# Designing a minibinder for a Mesorhizobium cyclase

The target is an adenylate/guanylate cyclase domain-containing protein from Mesorhizobium sp.

Target sequence: MDLSLLFADVRGSTSMAERMMPAEFASLMNRFFKSGSDILIGCDALIDKFVGDELIGLFLPAIVADHPAAAVEAGRRLLSATGHGEPGGPWLPIGIGVHSGTAYVGSVGDGLVADFTAMGDAVNVAARLASQAGPGELLVTEAAWTRGGPRHLPNSERTLELRGRASPIEVRALRIDGISPGS

Starting minibinder: SKQEKEAEKLLKRLEKIKKKAEKNEDINEEFVKFMDDLIDKFPKYSKEIRDQFIKIFNELFKVIFAAIRANQ

Predicted starting complex, target first:
Amino acid sequence: MDLSLLFADVRGSTSMAERMMPAEFASLMNRFFKSGSDILIGCDALIDKFVGDELIGLFLPAIVADHPAAAVEAGRRLLSATGHGEPGGPWLPIGIGVHSGTAYVGSVGDGLVADFTAMGDAVNVAARLASQAGPGELLVTEAAWTRGGPRHLPNSERTLELRGRASPIEVRALRIDGISPGS
Amino acid sequence: SKQEKEAEKLLKRLEKIKKKAEKNEDINEEFVKFMDDLIDKFPKYSKEIRDQFIKIFNELFKVIFAAIRANQ
């Protein structure tokens, strides 16, 4: 099954959790998840909040036909909504990973996990991209970029080594400051 | 209408698939066949009907992602 995944991860969340009052940190995370959910809904994503400070968008072709482009656009909007590109810097530093891939739903084996092994790999790729993305950085795998990347916007190519994978992965990096009108 | 009755049947199928997933049962063949049946119909449904599908899809994929992460 063809799909796109977006992972948004908060940069420095452990440090913030240690130095902030628990209620302040929870309030900040709730603001992020509320704003992020609104953006992802507006881009026709299915949404999940993983353990901790991660936000996931799942873009299914049955729901949004141009799902790679929708995932990339959602990532750009999340960076903007968290204040990246603003003079004082972001109110929440995040990194974002976007991956498009085929989830094989017919693998050999029993049980729910065997059914979605390829989806688990796609989730892991997107999550690891998000964790390697710097604050204000959107990393898009070549698989997603060729199908939905905004080629007219400033971007750079990178080759990433992901722990547990034999082959490096090709990505395109975008930053919000490269998107400003008149830049 | 004919589309509303069709959608109701598909929504019930999706809910059953979700309940099987909640029990950690194999849903592979049912889910693939369901998606094949839905893909050409979903864009033609009203927003109200599409939102009902989206709600159940969100619930289903939360279960699936939780199962994937628990196996790490």

All structures and binding outcomes here are computed, not measured.

## 1. p.Ala21Ser and p.Phe42His

The binder's Ala21, in helix 1, touches target Leu112, while its Phe42, in helix 2, rests on target Ala62 and Ile63. What happens if both become more polar?

The mutant ranks far lower than the starting design, and no reliable binding pose emerges. Weakened hydrophobic contacts may be responsible, though the two mutations cannot be judged separately.

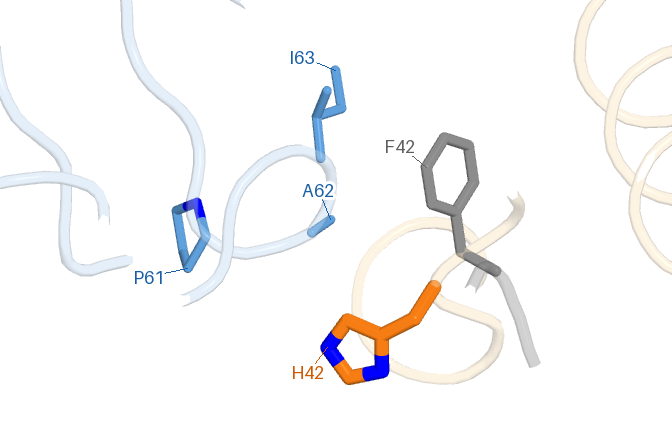
p.Phe42His beside target Pro61, Ala62 and Ile63, with the old side chain gray, the new one orange and target residues blue. The close-ups each come from a single predicted structure, whose polar contacts are dashed; the text follows the consensus of the predictions, so the two can differ.

## 2. p.Asn28His and p.Phe57Leu

Binder Asn28, in helix 2, contacts target Val105 and Asp115 and hydrogen-bonds to both. Binder Phe57, in helix 3, lies against target Leu46 and Ile63. How do histidine and leucine compare?

The pair is predicted to improve binding, giving a new best design so far. His28 gives up Asp115 but packs against target Tyr104 and Val105, hydrogen-bonding to the latter's backbone. Binder Asp26 gains a hydrogen bond to Tyr104, and Leu57 keeps its predecessor's partners. A closer fit around Tyr104 is plausible, but neither mutation is tested alone.

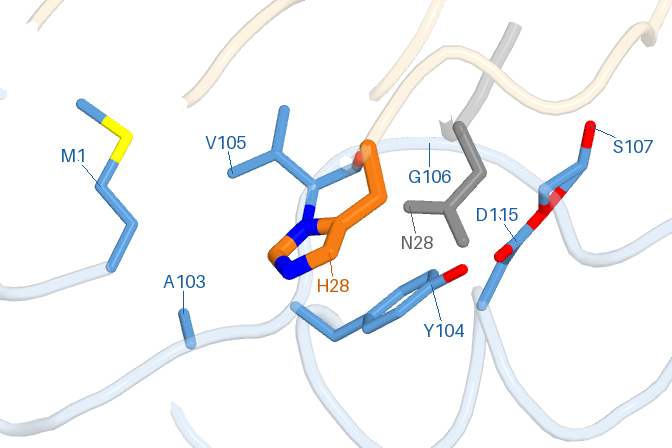
p.Asn28His among target residues including Tyr104, Val105 and Asp115.

## 3. p.Phe65Leu

In helix 3, binder Phe65 reaches target Leu5, Phe50, Ile56, Leu58, Met119 and Val123. Can a smaller hydrophobic residue stand in?

This mutant ranks far below the best design so far. Leu65 retains only Phe50 and Val123, the pose shifts, and the binder's Asp26 and His28 lose target Tyr104. Leucine probably cannot fill the hydrophobic space that the ring occupies.

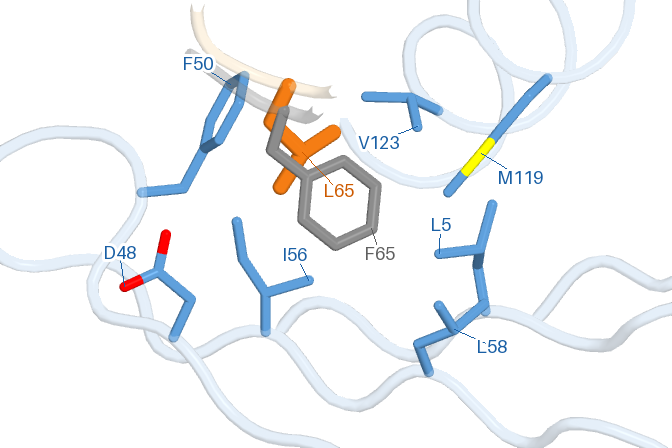
p.Phe65Leu with target residues including Phe50, Met119 and Val123.

## 4. p.Phe31Leu, p.Ala67Gly and p.Ile68Phe

Binder Phe31, in helix 2, touches target Met1 and Val105. In helix 3, Ala67 meets target Phe116, and Ile68 meets target Met119 and Gly120. What follows from shrinking the first two and enlarging the third?

The ranking is about the same, and the mutations are not kept. Leu31 holds only Val105, Gly67 has no lasting contact, and Phe68 reaches Gly120, Val123 and Asn124. Gains and losses may cancel.

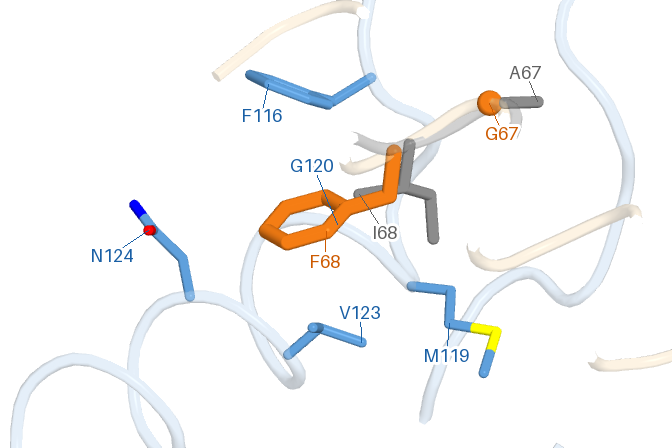
p.Ile68Phe and p.Ala67Gly near target Phe116, Met119, Gly120, Val123 and Asn124.

## 5. p.Phe42Trp

Binder Phe42 now rests on target Ile63. How does a larger aromatic side chain fare?

Tryptophan is predicted to impair binding. It still touches Ile63, but the binder shifts, and its Asp26 and His28 lose target Tyr104. The double ring may be too bulky to sit here without moving the rest of the interface.

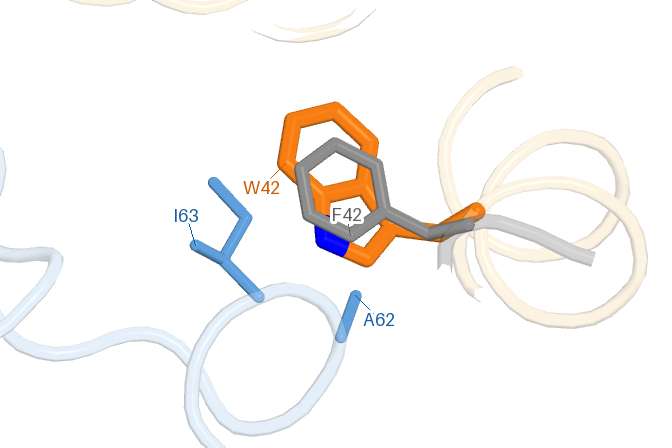
p.Phe42Trp beside target Ala62 and Ile63.

## 6. p.Asn58Val

Binder Asn58, in helix 3, leans on target Leu46 and hydrogen-bonds to the backbone of target Ile47. What does valine do here?

The mutant ranks lower than the best design so far. Val58 still touches Leu46, but its hydrocarbon side chain cannot form the hydrogen bond, which likely explains the decline.

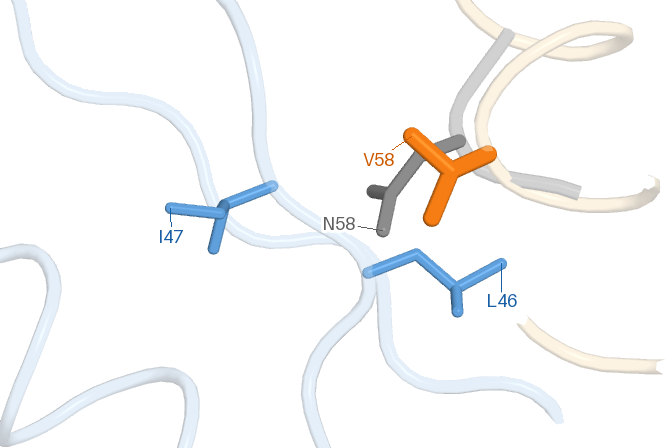
p.Asn58Val beside target Leu46 and Ile47.

## 7. p.Asn58Tyr

What if the same binder asparagine, with its Leu46 contact and its bond to the target's Ile47 backbone, becomes tyrosine?

Predicted binding is greatly impaired. Tyr58 lies against target Ile47 and Asp48, losing both Leu46 and the hydrogen bond. Its hydroxyl can donate such a bond, but probably sits too far out to make this one.

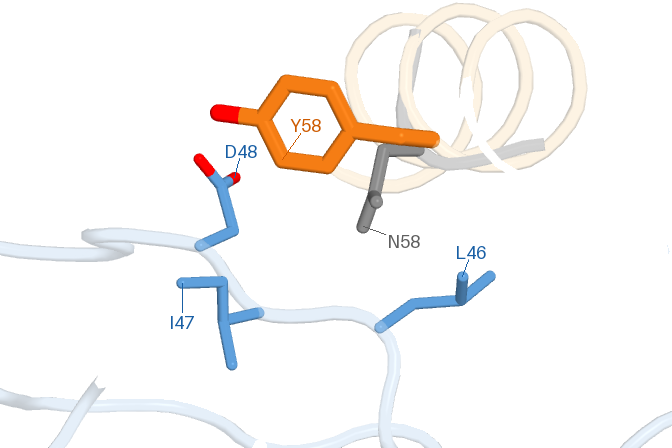
p.Asn58Tyr beside target Leu46, Ile47 and Asp48.

## 8. p.Met35Ser

From helix 2, binder Met35 contacts target Met1, Leu60 and Ala62. What is the effect of a short, polar replacement?

Serine ranks higher, and this mutant becomes the best design so far. Ser35 only grazes Met1 and Ala62, but binder Leu38 gains target Ala62, and binder Ile39 gains target Pro61. Removing bulk may let helix 2 settle against this target loop.

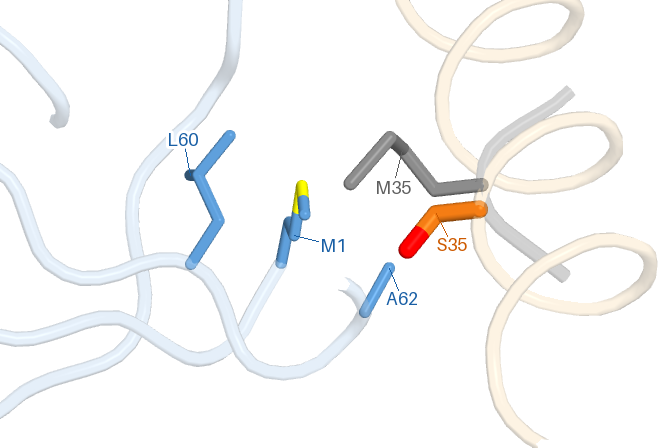
p.Met35Ser near target Met1, Leu60 and Ala62.

## 9. p.Ser35Thr and p.Phe65Leu

Binder Ser35 brushes target Met1 and Ala62, while binder Phe65 now contacts target Asp48, Met119 and Val123. What happens when one grows and the other shrinks?

Together they are predicted to impair binding. Thr35 packs against Met1 and Ala62, but binder Leu38 loses Ala62. Leu65 touches target Asp48, Phe50 and Ile56, leaving Met119 and Val123. Its earlier showing alone makes leucine the likelier cause, although threonine may contribute.

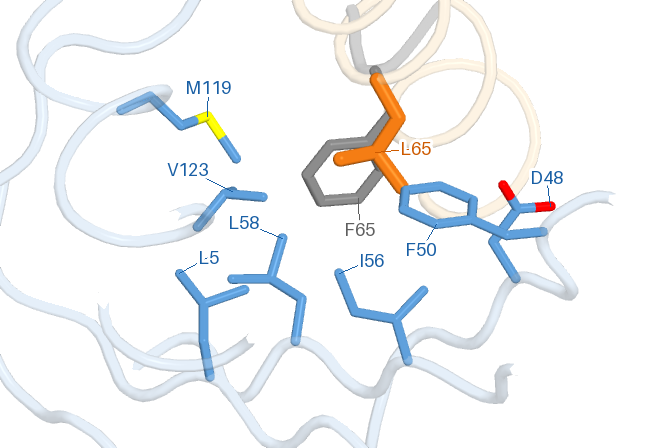
p.Phe65Leu with target residues including Asp48, Phe50, Ile56 and Met119.

## 10. p.Phe31Met and p.Arg69Lys

Binder Phe31 spans target Met1 and Val105. Binder Arg69, in helix 3, forms a salt bridge with target Asp48 and lies against target Phe50. How do substitutions that preserve hydrophobicity and charge perform?

The result ranks lower. Met31 keeps only Met1, and Lys69 touches target Val51 in place of Asp48 and Phe50. Losing Val105 or the salt bridge could each matter, and this mutant cannot distinguish them.

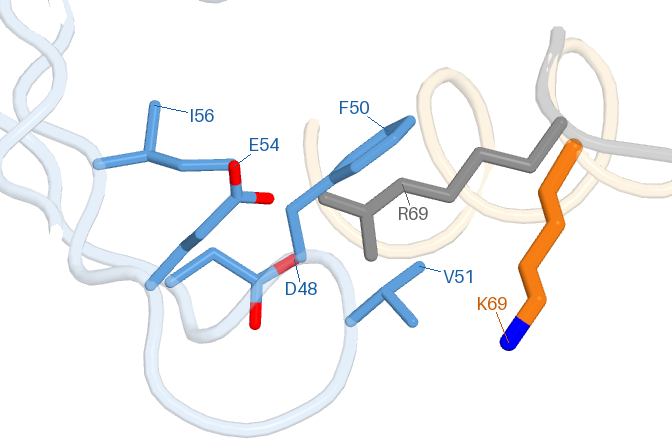
p.Arg69Lys near target residues including Asp48, Phe50 and Val51.

## 11. p.Glu25Gln and p.Phe65His

Binder Glu25, in a loop, grazes target Ser107, while binder Phe65 meets target Asp48, Met119 and Val123. What comes of removing the loop residue's charge and making the ring polar?

Binding is predicted to be impaired. Gln25 stays peripheral. His65 hydrogen-bonds to Asp48 and touches target Phe50 and Ile56, but leaves Met119 and Val123. The new bond probably does not repay the lost hydrophobic packing, though histidine is not tested alone.

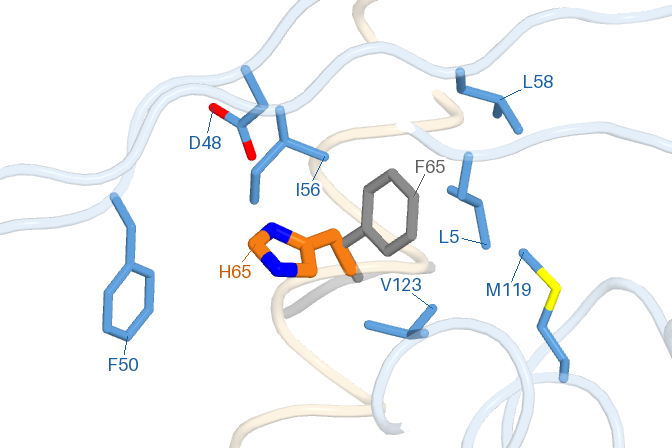
p.Phe65His with target residues including Asp48, Phe50, Met119 and Val123.

## 12. p.Phe42Tyr, p.Asn58His and p.Arg69Lys

Binder Phe42 touches target Ile63, Asn58 contacts target Leu46 and bonds to the Ile47 backbone, and Arg69 engages target Asp48 and Phe50. How does changing all three turn out?

The mutant ranks about level with the best design so far and is not adopted. Each replacement preserves those interactions, which probably explains the tie. Lys69 also hydrogen-bonds to the backbone of target Lys49, and binder Ile54 gains target Leu46 and Ile63, without a clear benefit.

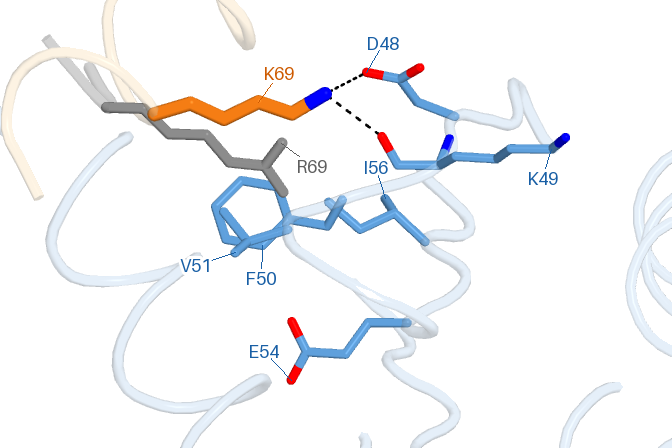
p.Arg69Lys near target residues including Asp48, Lys49 and Phe50.

## 13. p.Asn24Asp, p.Glu25Leu and p.Phe31Glu

The binder's loop residues Asn24 and Glu25 lightly touch target Ser107, and its Phe31 lies on target Met1 and Val105. What does rearranging the charges do?

The mutant ranks far lower, with no dependable pose. Placing glutamate against hydrophobic residues is a likely problem, since burying a charge is costly, but the loop mutations may share responsibility.

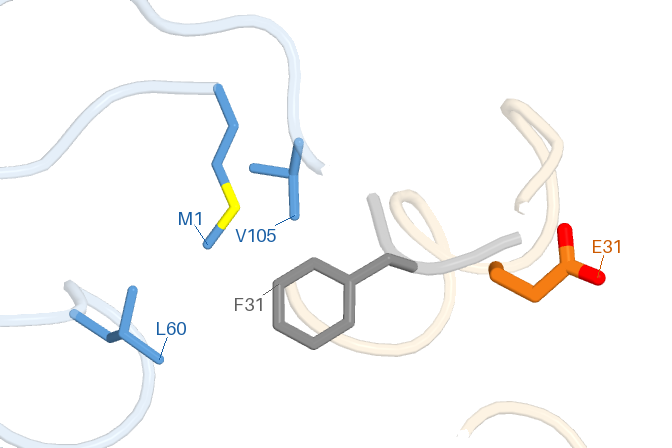
p.Phe31Glu, laid onto the earlier design's pose, near target Met1, Leu60 and Val105.

## 14. p.Phe31Tyr, p.Ile39Ala and p.Phe65Asn

Binder Phe31 contacts target Met1 and Val105, Ile39 in helix 2 contacts target Pro61 and Ala62, and Phe65 contacts target Asp48, Met119 and Val123. What if these become more polar or smaller?

The combination is predicted to impair binding severely, and its placement on the target is uncertain. Hydrophobic packing is probably weakened in several places at once, so no single mutation can be blamed.

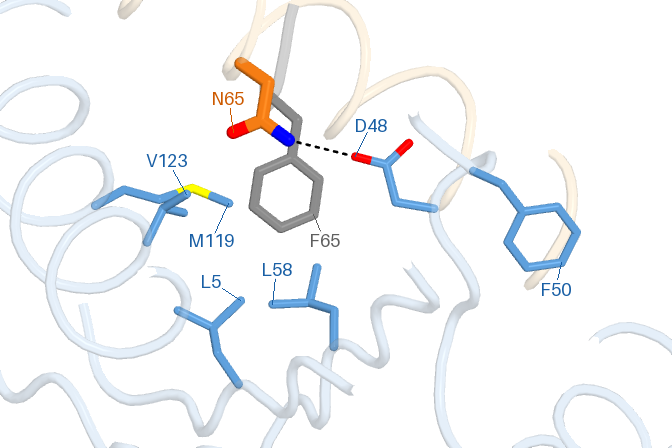
p.Phe65Asn with target residues including Asp48, Met119 and Val123.

## 15. p.Gln3Leu, p.Phe42Tyr and p.Ala67Gln

Binder Gln3, in helix 1, and Ala67, in helix 3, have no lasting target contact at this stage, while Phe42 touches target Ile63. What do these three mutations bring?

This mutant ranks higher, and all three are kept. Leu3 makes no steady contact, Tyr42 holds Ile63, and Gln67 packs against and hydrogen-bonds to target Ser107. Binder Ile68 also reaches Ser107, and binder Ile54 gains target Leu46 and Ile63. Because Tyr42 and the Ile54 contacts also appear in the level-ranking mutant 12, Gln67 is a plausible but unproven source of the gain.

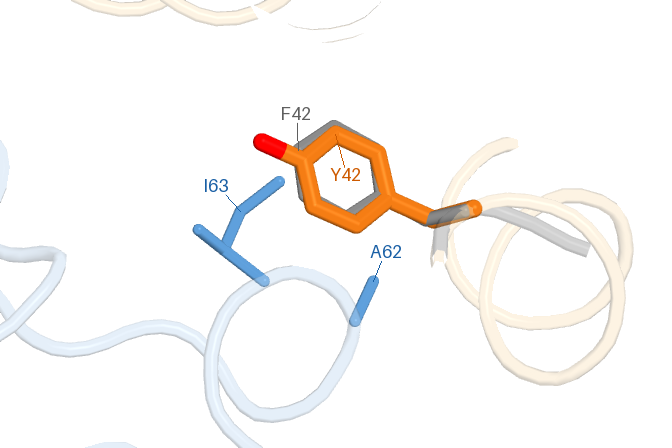
p.Phe42Tyr beside target Ala62 and Ile63.

## What this target wants from a binder

Mutant 15 is the best overall, ranking far higher than the start with a confidently predicted interface. It carries p.Gln3Leu, p.Asn28His, p.Met35Ser, p.Phe42Tyr, p.Phe57Leu and p.Ala67Gln.

Final minibinder: SKLEKEAEKLLKRLEKIKKKAEKNEDIHEEFVKFSDDLIDKYPKYSKEIRDQFIKILNELFKVIFAQIRANQ

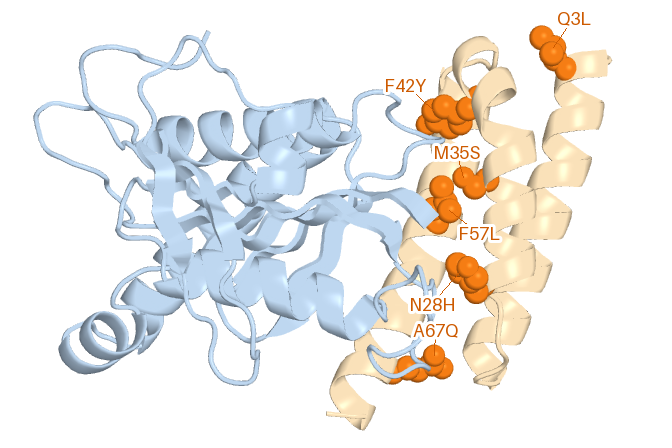
The final complex, with the target pale blue, the binder pale orange and side chains that differ from the start as orange spheres.

The predictions favor a hydrophobic core on binder helix 3. Phe65 covers target Met119 and Val123, and every mutant replacing it ranks lower. Binder Phe61, never mutated, contacts target Leu46, Leu58, Leu60, Val105 and Met119. On helix 2, the predictions favor a hydrophobic residue at 31 that reaches target Val105, a small one at 35, and phenylalanine or tyrosine at 42 against target Ile63.

Around this core, they favor well-placed polar groups: asparagine or perhaps histidine at binder position 58 for the target's Ile47 backbone, His28 and Asp26 for target Tyr104 and Val105, and possibly Gln67 for target Ser107.

They disfavor smaller or polar replacements for binder Phe65, tryptophan at 42, valine or tyrosine at 58 and, less certainly, a charge at 31.